# Side-chain substitutions in a minibinder against a MarR family regulator

The starting design is a 63-residue minibinder that lays two helices against a largely helical site on a DNA-binding MarR family transcriptional regulator from Micrococcales.

Target sequence: MQPNGHPGEPGGTDPGKGPSASGSGQSGPVPVAVAMWQSVQRVMRAFDALLSEQGGSWQVWHILLALHQGTPANQRELANAVGIREATLTHHLRGMEDRGLVVRTREESNRRVQRIEVTEAGETLYRKLKSAAITFDRTLRDAIGDDEADVDAFFGTLCRLADSVPDGGRDVAPEGWPGNRRA

Starting binder sequence: MELTEEKLEIALKFFFDLGKLSRKFSKAMSEGPSSEEMQELLSVFVRKLVKLLKKYREEMSKS

Computed backbone of the complex, before any changes:
């Protein structure tokens, strides 16, 4: 937000600026875990807004990404890949089918098995969402720094954080927490 | 870092996984956890975030 380019300003600083010991520091410094959470939330809210502007959503993108990554999906396999219950997937697929993004057909050998295929409109939407995601990632990398050394230093710091927590190949919390029990 | 097609797919999967983590944590926080439950949720969030970041970096350096 703001430069520190007011050296001629009075010693009285804004409450939200220069939190050396002013009232803005009454609640204490923000814990690192909270700062990481807040940063991720801001980034993901911006990304979600971008997807919505392109006519998509997280679930639409996840389903299209799974289909694009190459297994022809019946509903059970696609639900497993997306990490949601089949009933929830069916709800999303119905909406996508109503929009002309996918087509569901029953296999002749087993009418309970449906195949999901992406339409031309669905491919067009996927390309829009992919392009938006690529642009978003580039924007984040540019914000970290202009070259690989800056990005490498950022990841180095993250790796030191990772080394400071238990990581014996599993977390102390269940992997299915919350709402996603699959990898 | 040049963005080959493989590296691009890794980045896209990372954003998706990060979004899943973010949404799960946001849902848990919206259910009004106690202060103690919130501390546990934040600890889990950090551990899962760190795990995603290690995976992303490992895959990017291999591709």
């Amino acid at each position: 937000m703001q430069p520190n380019g007011h050296p001629g300003e009075p010693g009285g600083t804004d409450p939200g600026k220069g939190p050396s010991a002013s009232g803005s520091g009454q609640s204490g410094p923000v814990p690192v875990a909270v700062a990481m959470w807040q940063s991720v939330q801001r980034v993901m809210r911006a990304f979600d807004a971008l997807l919505s502007e392109q006519g998509g959503s997280w679930q639409v993108w996840h389903i299209l990404l799974a289909l694009h990554q190459g297994t022809p999906a019946n509903q059970r396999e696609l639900a497993n890949a997306v990490g949601i219950r089949e009933a929830t997937l069916t709800h999303h697929l119905r909406g996508m089918e109503d929009r002309g993004l996918v087509v569901r057909t029953r296999e002749e050998s087993n009418r309970r098995v449906q195949r999901i295929e992406v339409t031309e409109a669905g491919e067009t939407l996927y390309r829009k969402l992919k392009s938006a995601a690529i642009t978003f990632d580039r924007t984040l990398r540019d914000a970290i720094g202009d070259d690989e050394a800056d990005v490498d230093a950022f990841f180095g710091t993250l790796c030191r954080l990772a080394d400071s927590v238990p990581d014996g190949g599993r977390d102390v919390a269940p992997e299915g927490w919350p709402g996603n029990r699959r990898a | 870092m040049e963005l080959t097609e493989e590296k691009l797919e890794i980045a896209l999967k990372f954003f998706f996984d990060l979004g899943k983590l973010s949404r799960k944590f946001s849902k848990a926080m919206s259910e009004g956890p106690s202060s103690e439950e919130m501390q546990e949720l934040l600890s889990v969030f950090v551990r899962k975030l760190v795990k995603l970041l290690k995976k992303y970096r490992e895959e990017m350096s291999k591709s």

Helix 1 runs from the target's Lys130 and Ile134, past Trp58 and Trp61, to Met44 and Trp37. Helix 2 returns along the target's Trp177, Val40 and Met36 towards Phe155. All structures and outcomes here are computed predictions, plausible but unverified by measurement. Substitutions always refer to the binder.

## 1. Ser22→Tyr

Ser22→Tyr, in helix 1, improves predicted affinity. Serine hydrogen-bonds to target Gln41 and touches Met44, whereas tyrosine packs against both and also reaches Trp37 and Val40. The broader nonpolar contact probably outweighs the hydrogen bonds to Gln41 lost here and at binder Ser26. This design becomes the current lead.

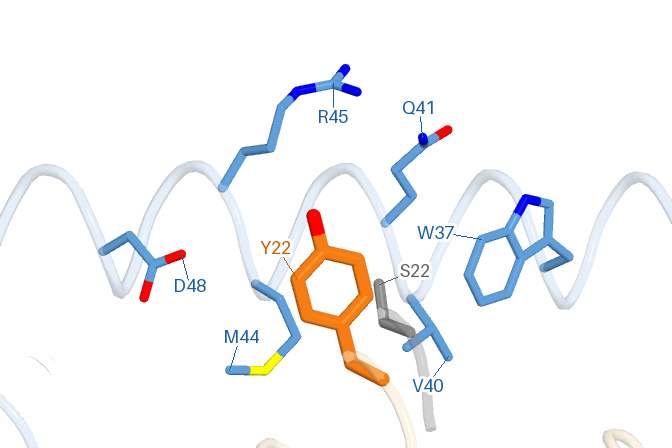
Ser22→Tyr, with the old side chain gray, the new one orange, and target residues including Trp37, Val40, Gln41 and Met44 blue. Throughout, dashed lines are the polar contacts of just the one model drawn; the text goes by what most predictions agree on, which may be fewer bonds.

## 2. Leu18→Tyr, Leu41→Tyr, Arg47→Lys and Lys54→Ile

Where these substitutions are made, modelled affinity falls sharply. In the current lead, Leu18 of helix 1 rests on target Val40 and Met44, while on helix 2 Leu41 meets Trp177, Arg47 grazes Pro166 and Asp167, and Lys54 touches Cys159. The variant cannot be placed reliably. The bulkier tyrosines may crowd the interface, but no single cause can be identified.

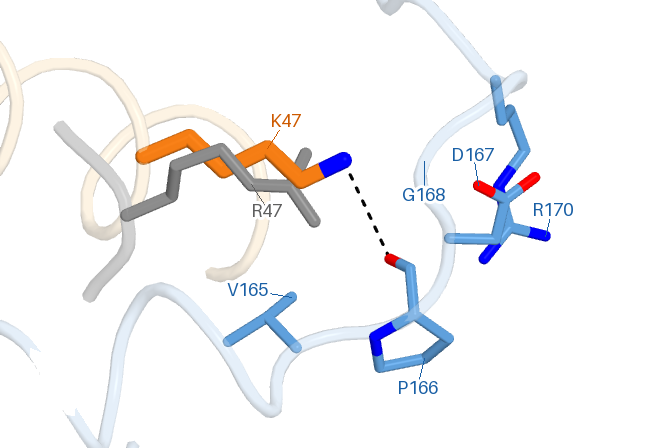
Arg47→Lys near target Val165, Pro166, Asp167 and Arg170.

## 3. Phe15→Tyr and Glu31→Gln

Introducing this helix 1 pair is expected to raise binding. Tyr15 loses phenylalanine's contact with target Phe47 but keeps Phe136, Asp137 and Leu140, adding a hydrogen bond to Asp137. Position 31 has no lasting contact either way, making tyrosine the likelier contributor, although the binder also shifts. Both substitutions carry forward.

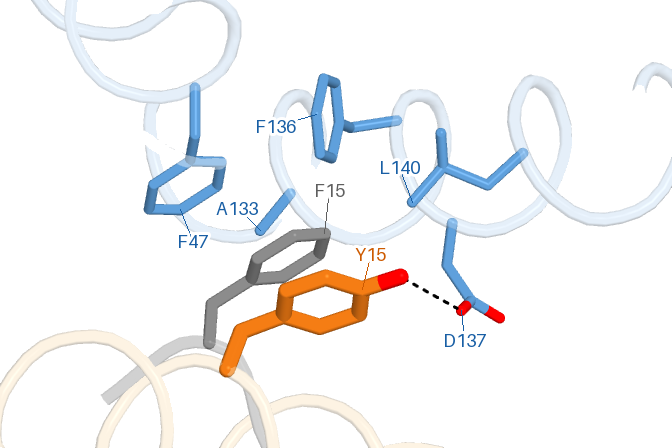
Phe15→Tyr among target Phe47, Phe136, Asp137 and Leu140.

## 4. Leu8→Lys, Arg23→Met, Phe25→Leu and Glu36→Met

These substitutions, placed in the current lead, shift predicted binding far downward. On helix 1, Met23 still touches target Trp58 but cannot keep arginine's salt bridge with Asp48. Lys8 brings a charge beside the nonpolar Ile134, and Leu25 offers Trp37 a smaller partner. Position 36, on helix 2, stays off the interface. The binder moves, and any of the helix 1 changes could contribute.

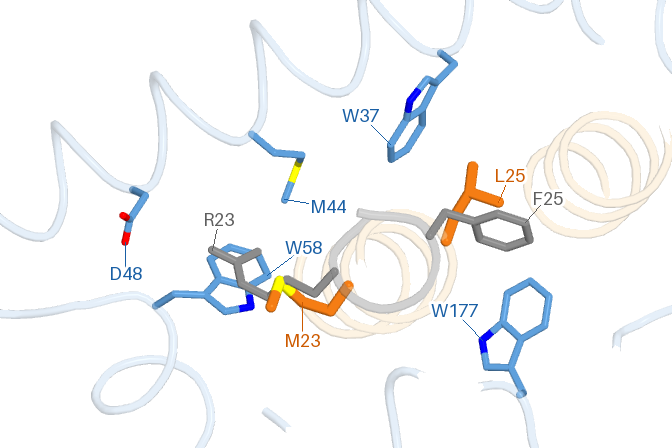
Arg23→Met and Phe25→Leu with target Trp37, Asp48 and Trp58.

## 5. Arg57→Tyr

The model estimates that Arg57→Tyr, late in helix 2, leaves binding about the same. Both side chains lie against target Phe155. Tyrosine adds a hydrogen bond to Asp152, perhaps offset by binder Lys54 leaving target Ala162. The current lead stands.

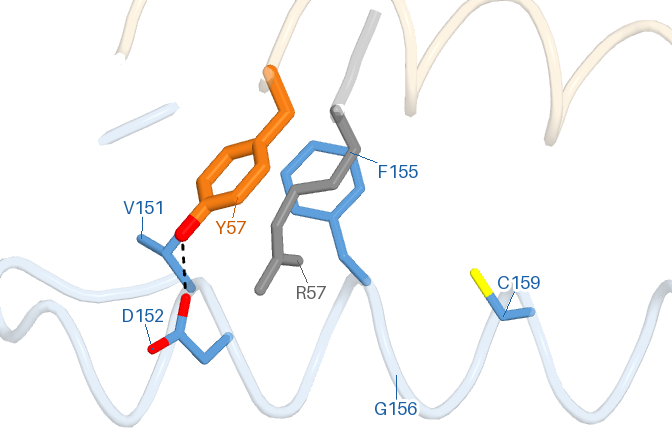
Arg57→Tyr beside target Asp152, Phe155 and Cys159.

## 6. Phe16→Tyr, Leu18→Ala, Lys20→Gly and Phe45→Leu

This combination greatly weakens predicted affinity. In the current lead, Phe16 meets target Trp58, His62 and Leu65, Lys20 meets Trp58, and Leu18 and helix 2's Phe45 share Val40. No dependable placement emerges for the variant. Shrinking two nonpolar side chains may hollow out the interface, and glycine may destabilize helix 1.

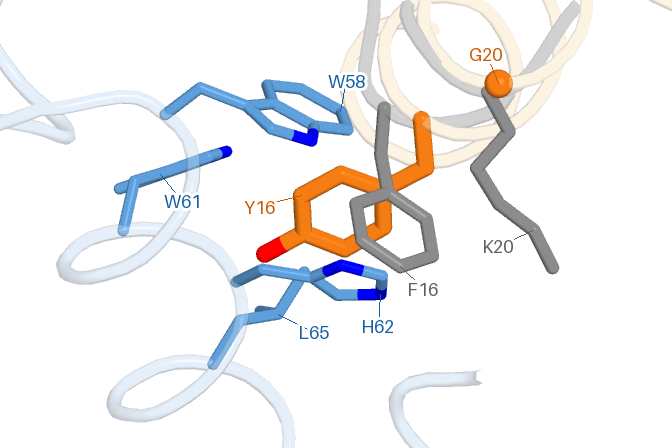
Phe16→Tyr and Lys20→Gly, laid onto the earlier design's pose, with target Trp58, Trp61, His62 and Leu65.

## 7. Val46→Ala

Where Val46→Ala is made in helix 2, computed affinity is essentially preserved. Alanine reaches target Ala33 and Met36 just as valine does, so a methyl group appears sufficient here. Without a gain, the current lead keeps valine.

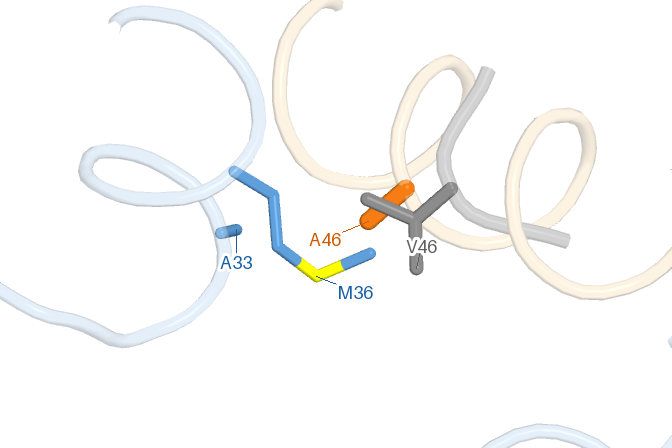
Val46→Ala against target Ala33 and Met36.

## 8. Tyr15→Lys and Glu36→Asp

Introducing these substitutions is predicted to lower binding severely. Lys15 forms a salt bridge with target Asp137 and touches Ala133, but abandons Phe136 and Leu140. Position 36 remains clear of the target, which suggests that a charge pair cannot replace the aromatic packing at position 15.

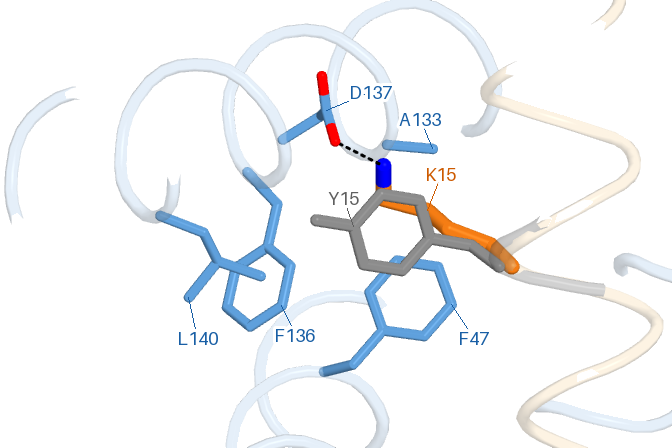
Tyr15→Lys with target Ala133, Phe136, Asp137 and Leu140.

## 9. Phe16→Ala, Leu49→Phe and Arg57→Tyr

Placed in the current lead, this trio shifts modelled binding favorably. Ala16 only skims the target Trp58, His62 and Leu65 that phenylalanine covered. On helix 2, Phe49 presents a larger surface to the same Met36 and Val40, and Tyr57 adds Cys159 to Phe155. New contacts also form with target Gln69, Arg170 and Trp177. Arg57→Tyr alone changed little, pointing to the other two or to the combination. All three carry forward.

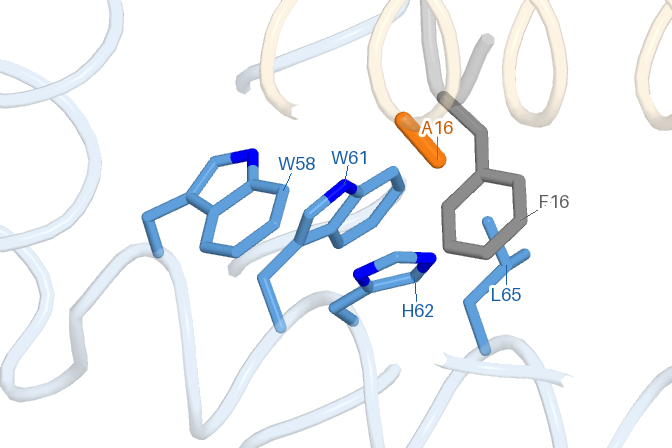
Phe16→Ala facing target Trp58, Trp61, His62 and Leu65.

## 10. Glu37→Thr, Leu42→Ile and Arg47→Ile

The model estimates no appreciable change in binding from these helix 2 substitutions. Thr37 leaves target Trp177, and Ile47 keeps Val165 but loses arginine's hydrogen bond to the Arg170 backbone. Ile42 adds Ala33 and Val34 to Trp37, and binder Lys48 pairs with target Asp171. Gains and losses may cancel, and the current lead is retained.

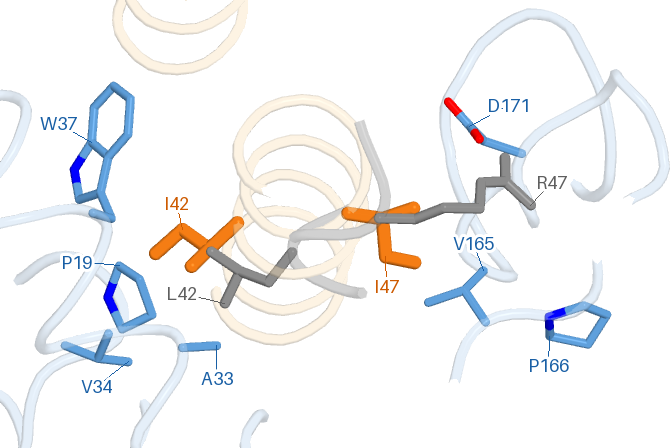
Arg47→Ile and Leu42→Ile with target Ala33, Val34, Trp37 and Val165.

## 11. Glu40→Lys

Glu40→Lys, on helix 2, leaves predicted affinity much as it is. Glutamate lies against target Trp177 and forms a salt bridge with Arg170, while lysine keeps neither contact. These loop interactions seem to contribute little, perhaps because they are exposed to water. Glutamate stays.

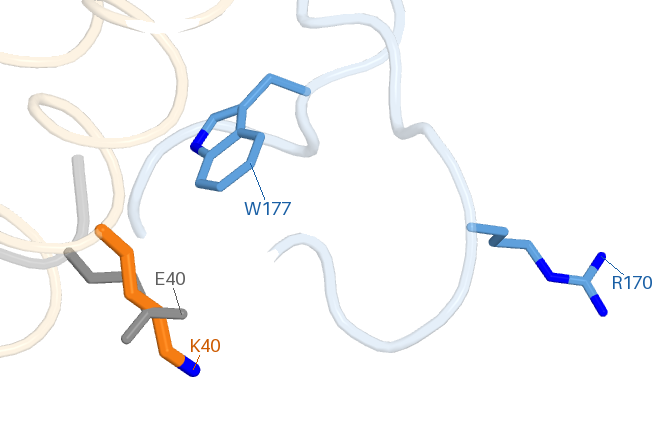
Glu40→Lys near target Arg170 and Trp177.

## 12. Glu5→Arg, Leu41→Ile and Leu42→Asn

Where these three are made, expected affinity drops steeply. Charge reversal at position 5, early in helix 1, removes a salt bridge with target Lys130. Ile41 keeps Trp177, but the polar Asn42 leaves Trp37 for Ala33 and Val34. Either loss could matter, and this design cannot separate them.

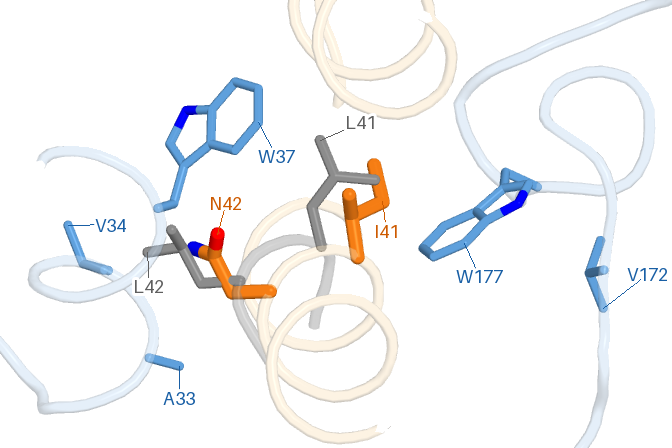
Leu42→Asn and Leu41→Ile with target Ala33, Val34, Trp37 and Trp177.

## 13. Glu5→Arg, Lys20→Ala, Phe45→Leu and Lys51→Arg

Introducing this set is predicted to reduce binding greatly. Arg5 again forfeits the bridge to target Lys130, Ala20 loses His62, and Leu45 keeps Trp37 but not Val40. Arg51, on helix 2, preserves lysine's salt bridge with Asp167. Glu5→Arg now features in two large declines, making it suspect, though it never appears alone.

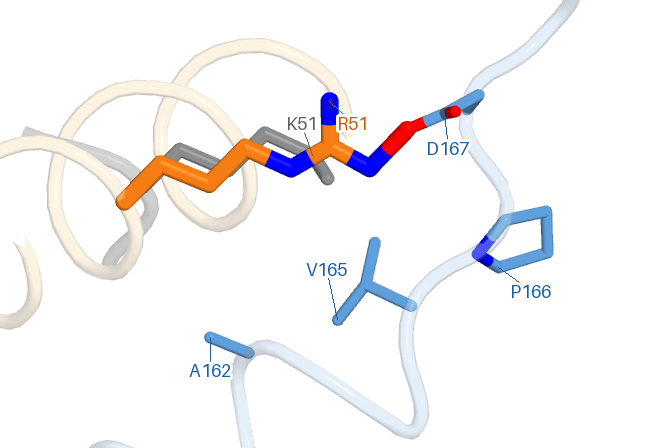
Lys51→Arg beside target Ala162, Val165, Pro166 and Asp167.

## 14. Lys13→Glu, Ala28→Leu, Val44→Ile and Leu53→Val

These substitutions shift computed binding in the binder's favor. On helix 2, Ile44 trades target Val172 for Trp177, and Val53 keeps Leu158 while gaining Phe155. On helix 1, Glu13 only brushes Gln69, and Leu28 exchanges packing on Pro174 for a faint touch on Pro178. The new contacts with aromatic rings offer a plausible explanation, though neither is isolated. All four enter the current lead.

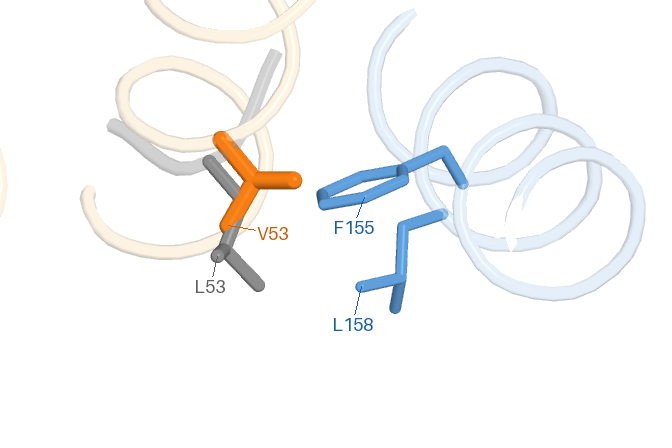
Leu53→Val against target Phe155 and Leu158.

## 15. Leu12→Tyr, Arg23→Lys and Gly32→Asn

The model estimates that these substitutions scarcely change binding. Tyr12, on helix 1, adds target Ile134 to leucine's contacts with Trp61, Leu65 and Lys130. Lys23 retains Trp58 but loses the bridge to Asp48, and the loop residue Asn32 makes no stable contact. Extra packing may balance the lost charge pair. None is adopted.

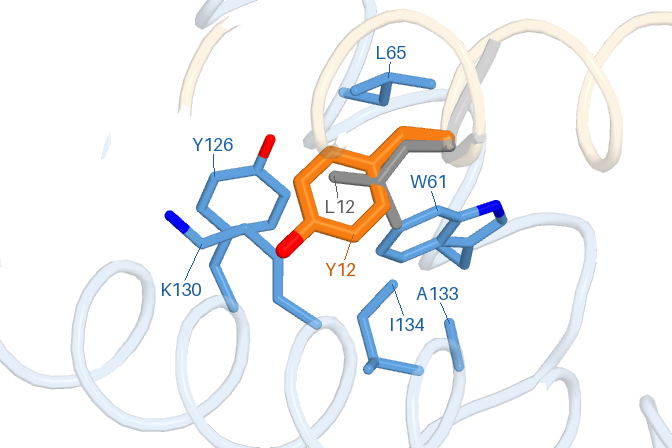
Leu12→Tyr among target Trp61, Leu65, Lys130 and Ile134.

## 16. Phe45→Leu

Phe45→Leu alone weakens predicted affinity. Phenylalanine spans target Trp37 and Val40, whereas leucine reaches only Trp37, and binder Ser26 also loses that tryptophan. The ring probably fills space that leucine cannot. The decline is milder than in designs 6 and 13, suggesting that their other substitutions also contributed. The current lead keeps phenylalanine.

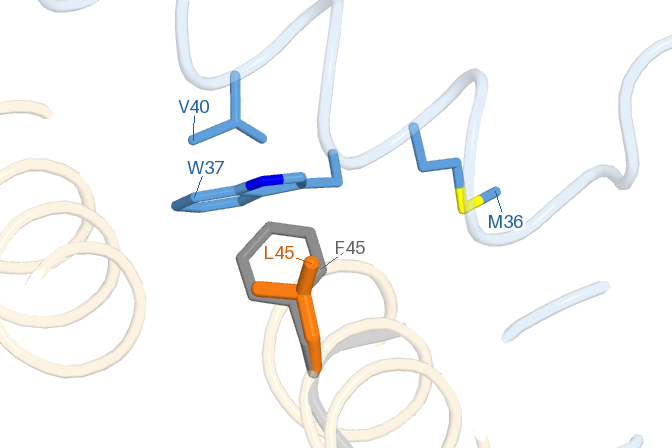
Phe45→Leu with target Met36, Trp37 and Val40.

## What the predictions favor

Design 14 is the best overall, with a confidently modelled interface and far better predicted binding than the start. It combines the substitutions of designs 1, 3, 9 and 14.

Final binder sequence: MELTEEKLEIALEFYADLGKLYRKFSKLMSQGPSSEEMQELLSIFVRKFVKLVKKYYEEMSKS

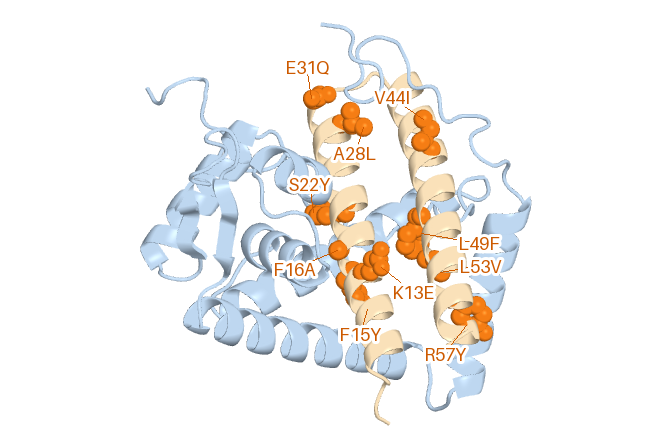
The final complex, with the target pale blue, the binder pale orange and side chains that differ from the start as orange spheres.

The predictions favor aromatic side chains over the target's Met36, Trp37, Val40 and Met44. Binder Tyr22 and Phe45 have direct support from single substitutions, and Phe49 and Leu18 accompany them. At position 15, tyrosine appears to suit a mixed site, packing on target Phe136 and Leu140 while hydrogen-bonding to Asp137. Aliphatic side chains at binder positions 42, 44 and 53 cover target Trp37, Trp177 and Phe155 respectively, although their evidence comes from combined substitutions.

Small residues are tolerated at positions 16 and 46, and the salt bridge from position 40 appears dispensable. The predictions argue against shrinking Phe45 or replacing Tyr15 with lysine and, less certainly, against a polar residue at position 42 or a positive charge at position 5, near target Lys130.